Side-chain replacements in a nanobody against a DALR anticodon binding domain-containing protein

Target, from Dreissena polymorpha (possibly one domain of the protein): MYNCARLATLFEHFQQAVLDGTYPDLPELEEVDFSMLKEEQEWELLFAYVATFPDLVKQTVEDFITAGSVAVSINTHKVCQMLGTLCRCLSSYYSRFHILGESRDHLYPQMFARLYLLKAVHQVMVNSLHLLGITPQNQL

Starting nanobody: QVQLQESGGGLVQAGGSLRLSCAVSGITFSFGARYWYRQAPGKQRELVAIIAYGGLSRYADSAKGRFTISRDNTKNTVYLQMDNLKPEDTAVYYCNALDGGDRYWGQGTQVTVSS

The site was mostly helical, combining the target's aromatic W43 and F47 with acidic E40, E44 and D55 and a stretch from K78 to R88. Initially, the nanobody's CDR2 lay against target W43, F47 and D55, its framework met target E40 and W43, CDR1 reached target F47 through Q59 and M82, and CDR3 paired with target E44. All structures and outcomes here were predicted by a model, and none was measured.

Numbering runs sequentially along each chain, not by an antibody scheme, and residues belong to the nanobody unless marked as the target's. Each trial was built on and compared with the running best, at first the starting design.

Trial 1. F31->L/L98->V/R103->Y made binding less likely, by the model. F31 in CDR1 had rested on target D55, L56 and Q59, with a backbone hydrogen bond to target T52. In CDR3, L98 had been marginal, while R103 formed a salt bridge with target E44 that neutral tyrosine cannot make. Losing that charge may have mattered, but the variant could not be placed reliably, and all three replacements were dropped.

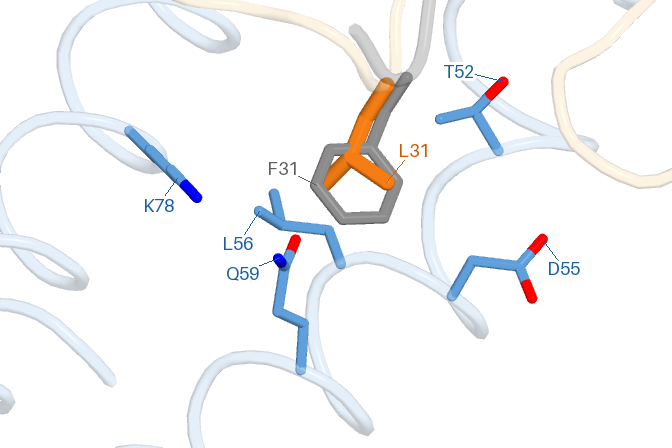
F31->L near target T52, D55, L56, Q59 and K78, with the old side chain gray, the new one orange and target residues blue. In every panel, a dashed line is a polar contact in that particular model; the text follows the consensus of the predictions, so the two can differ.

Trial 2. Y59->M strengthened the modelled interaction and became the running best. Both tyrosine and methionine at this CDR2 position only grazed target W43, so local contacts did not explain the gain. The differences appeared in CDR1, where F29 gained contact with target Q81 and F31 with target K78, suggesting an indirect effect on how the nanobody sat.

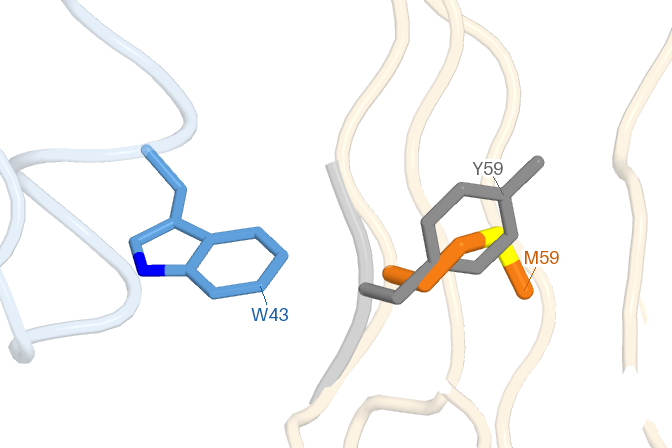
Y59->M beside target W43.

Trial 3. I50->L was predicted to diminish binding and was discarded. Isoleucine in CDR2 had packed against both target W43 and F47, whereas leucine kept only F47, and the newly gained CDR1 contacts disappeared. The two side chains are equal in size but branch at different carbons, so shape probably mattered here beyond hydrophobicity.

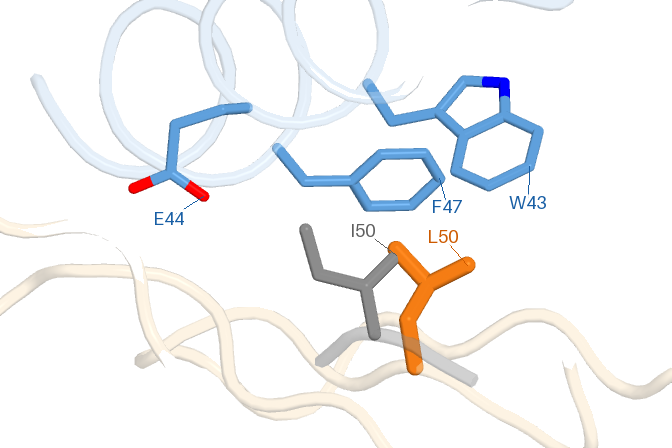
I50->L among target W43, E44 and F47.

Trial 4. G54->F/L56->F/R58->G was expected to be a much weaker binder. G54 had skirted target D55, L56 had lain on target F47, and R58 had covered target W43 and F47 while hydrogen bonding to the backbone of target L37. Adding two rings and deleting a long side chain may have spoiled the fit of CDR2, although no dependable complex emerged to show how. None was kept.

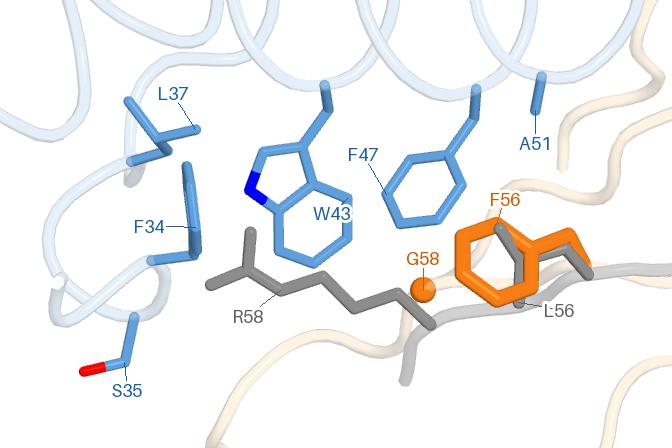
R58->G and L56->F with target F34, S35, L37, W43, F47 and A51.

Trial 5. R58->N/G101->Y was predicted to boost binding, and both were carried forward. Asparagine gave up the hydrogen bond to target L37 but still lay against target W43 and F47. In CDR3, where glycine had offered almost nothing, Y101 spread across target G84, T85 and R88 and made a backbone hydrogen bond with R88. D61 also gained a salt bridge to target K38. The added aromatic surface was a plausible source of the gain, though the replacements were not tested separately.

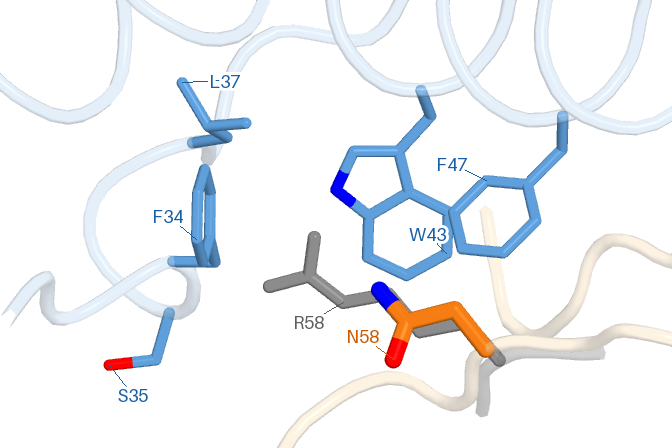
R58->N with target F34, S35, L37, W43 and F47.

Trial 6. With F31->Y/N58->L, the modelled interaction became far weaker, and the pair was rejected. Tyrosine added a hydroxyl to a ring that had fitted against target D55, L56, Q59 and K78, while leucine removed a polar amide beside target W43 and F47. Without a trustworthy structure, neither could be singled out.

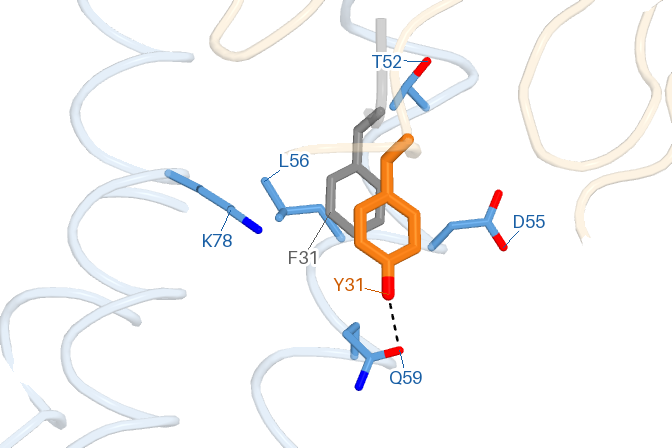
F31->Y near target T52, D55, L56, Q59 and K78.

Trial 7. A33->P/M59->Y left predicted binding about the same, and the running best stood. Proline in CDR1 touched target F47 as well as the target A48 that alanine had reached, and position 59 stayed peripheral. The nanobody shifted: F29 left target K78, Q81 and M82 for target T52 and L56, and Y101 gained a hydrogen bond to the backbone of target A48. Gains and losses apparently balanced.

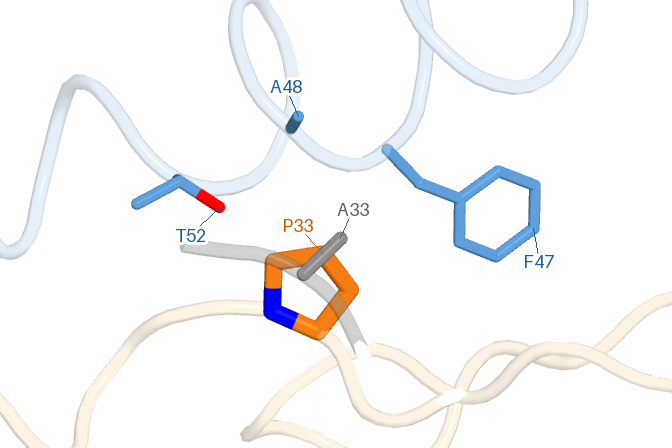
A33->P beside target F47, A48 and T52.

Trial 8. I50->V/S57->Y was far less likely to bind, by the model, and was set aside. Valine still met target W43 and F47, and tyrosine, like serine, hardly reached F47, but A52 lost its contact with that target ring. A smaller residue at 50 or a bulkier one at 57 may have unsettled CDR2, though the contacts changed little for so large a loss.

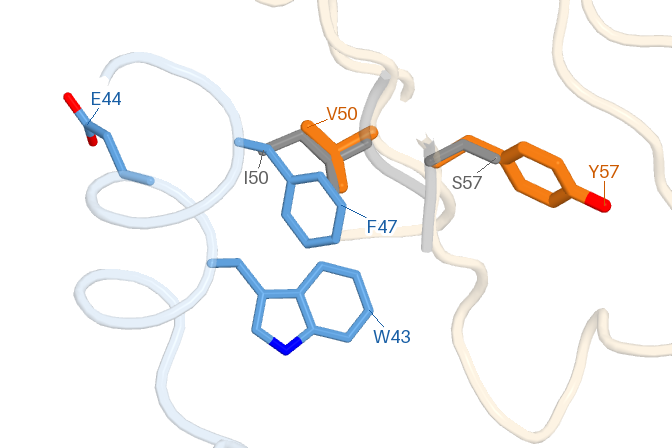
I50->V and S57->Y with target W43, E44 and F47.

Trial 9. Y101->D weakened the modelled interaction, so tyrosine stayed. Aspartate formed a salt bridge with target R88 but surrendered the packing across target G84, T85 and R88 and the backbone hydrogen bond. Broad coverage of this helix was apparently worth more than a charge pair, which must compete with water.

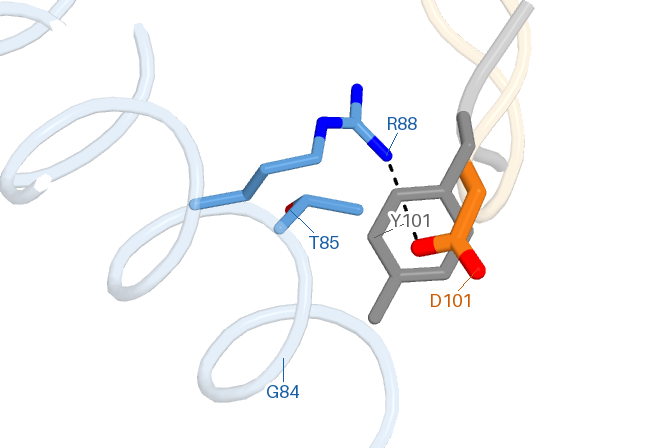
Y101->D against target G84, T85 and R88.

Trial 10. F31->S/Y35->G/G54->Q was predicted to diminish binding sharply and was not retained. It removed the ring lying on target D55, L56, Q59 and K78, deleted the hydrogen bond from Y35 in CDR1 to target E44, and added bulk near target D55. Losing two aromatic side chains was a likely cause, but the model found no convincing arrangement for the complex.

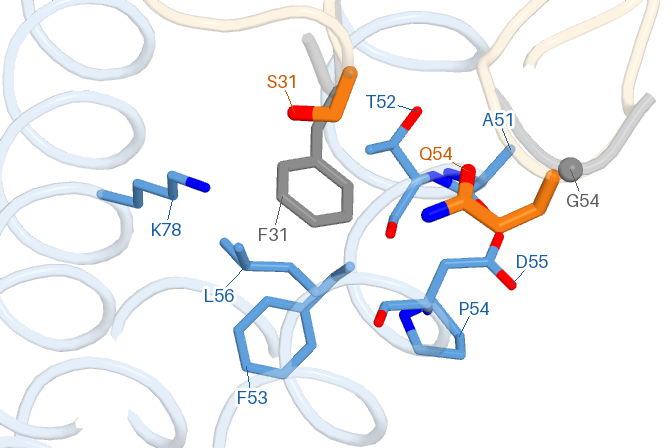
F31->S and G54->Q laid onto the earlier design's pose, with target A51, T52, F53, P54, D55, L56 and K78.

Trial 11. R103->Q was expected to be a much weaker binder and was dropped. Glutamine, polar but uncharged, only brushed target E44 where arginine had formed a salt bridge. F29 also lost target Q81 and A52 lost target F47, suggesting that this charge pair helped hold the wider interface in place.

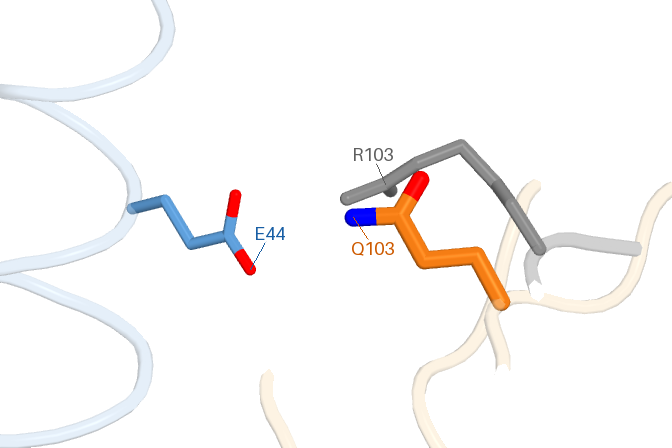
R103->Q beside target E44.

Trial 12. N58->W/G100->S made the modelled interaction much weaker, and neither was adopted. Tryptophan may have been too large for the space asparagine occupied against target W43 and F47. Alternatively, serine may have restricted CDR3 where glycine passed close to target Q81, T85 and R88. The predicted placement was too uncertain to decide.

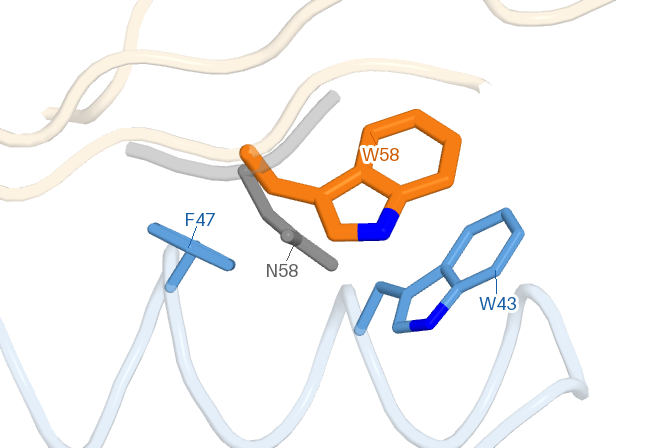
N58->W with target W43 and F47.

Trial 13. I50->L/G54->S/S57->N lowered the model's likelihood of binding, leaving the running best unchanged. This time leucine reached both target W43 and F47, while positions 54 and 57 remained marginal. Yet F29 lost target Q81, and F31 lost target L56 and K78. As in trial 3, leucine at 50 coincided with a loosened CDR1, so merely touching both target rings did not seem sufficient.

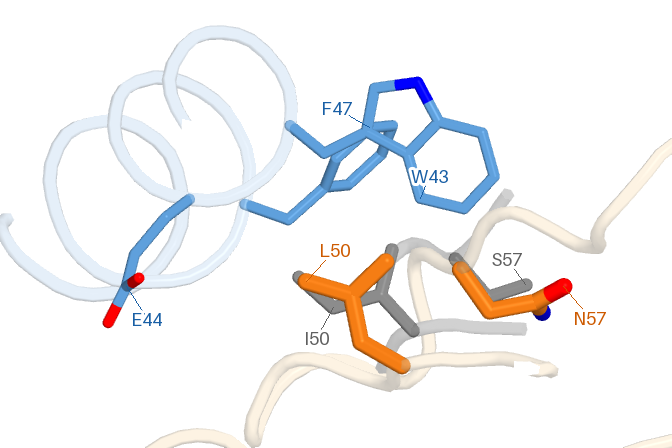
I50->L and S57->N with target W43, E44 and F47.

Trial 14. R103->S greatly diminished predicted binding, and arginine was retained. Short, neutral serine lost the salt bridge to target E44 and made no lasting contact in its place. Together with glutamine, it pointed to a need for a long, positively charged side chain.

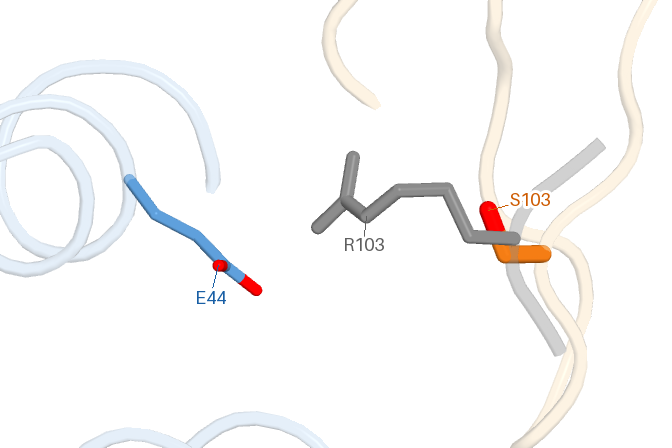
R103->S beside target E44.

Trial 15. S30->D/F31->L/S57->G was expected to be a stronger binder and became the running best. Serine at 30 in CDR1 had made no stable contact, whereas aspartate formed a salt bridge with target K78. Leucine kept target L56 and Q59 but released target D55 and K78, and glycine remained at the edge of target F47. The new charge pair may have supplied the gain, though it was not isolated. F31->L had also appeared in trial 1, showing that a losing combination need not rule out each member.

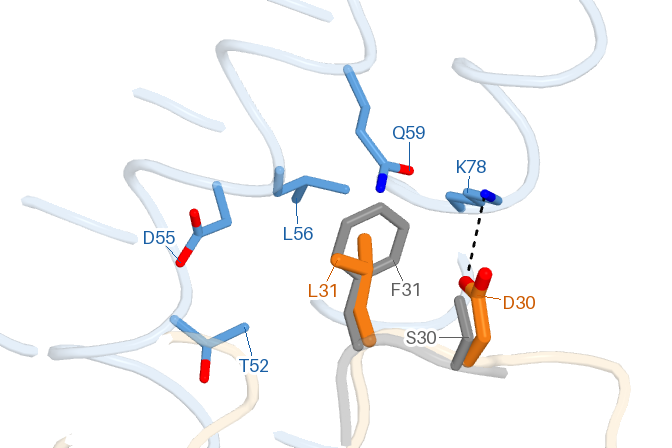
F31->L and S30->D with target T52, D55, L56, Q59 and K78.

Trial 16. F29->L/N58->G/Y101->D gave a weaker modelled interaction and was not kept. Leucine held target K78 and Q81 but lost target M82, glycine scarcely reached target W43 and F47, and aspartate again traded packing for a salt bridge with target R88. Y37 gained packing on target E40, but L98 lost target T85. All three replacements reduced contact surface, and the one at 101 had already been unfavorable alone.

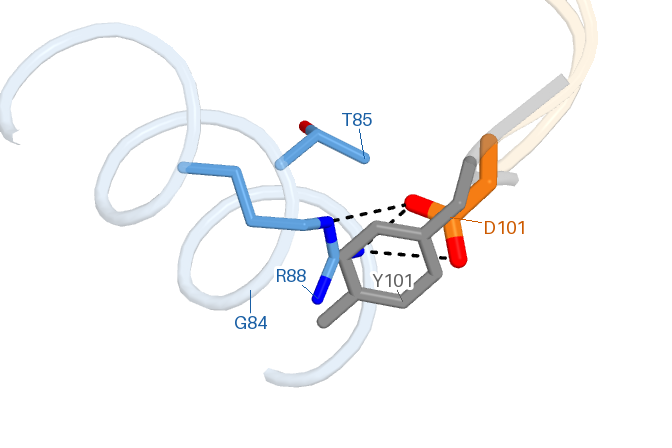
Y101->D with target G84, T85 and R88.

The best design overall came from trial 15 and carried S30->D/F31->L/S57->G/R58->N/Y59->M/G101->Y. It was predicted to be a much stronger binder than the start, with moderate confidence in its interface.

Final nanobody: QVQLQESGGGLVQAGGSLRLSCAVSGITFDLGARYWYRQAPGKQRELVAIIAYGGLGNMADSAKGRFTISRDNTKNTVYLQMDNLKPEDTAVYYCNALDGYDRYWGQGTQVTVSS

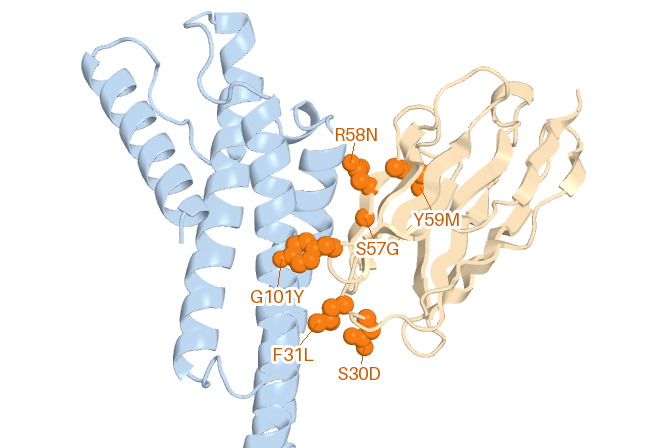
The whole final complex, with the target pale blue, the nanobody pale orange and side chains differing from the start as orange spheres.

For this target, the predictions favored close packing on its W43 and F47, supplied by I50 and N58 with help from L47, A52 and L56. They favored a positive R103 opposite target E44 and an aromatic Y101 across target G84, T85 and R88, the two preferences best supported by single replacements along with I50. The best design also placed acidic D30 by target K78, aromatic F29 on target K78, Q81 and M82, and hydrophobic L31 on target L56 and Q59, while Y35 and Y37 hydrogen bonded to target E44 and E40. Methionine was preferred at 59, apparently indirectly. The predictions argued against neutral residues at 103, aspartate at 101 and leucine at 50 and, less certainly because they came only in combinations, against valine at 50, bulky additions to CDR2 and the removal of large side chains from CDR1.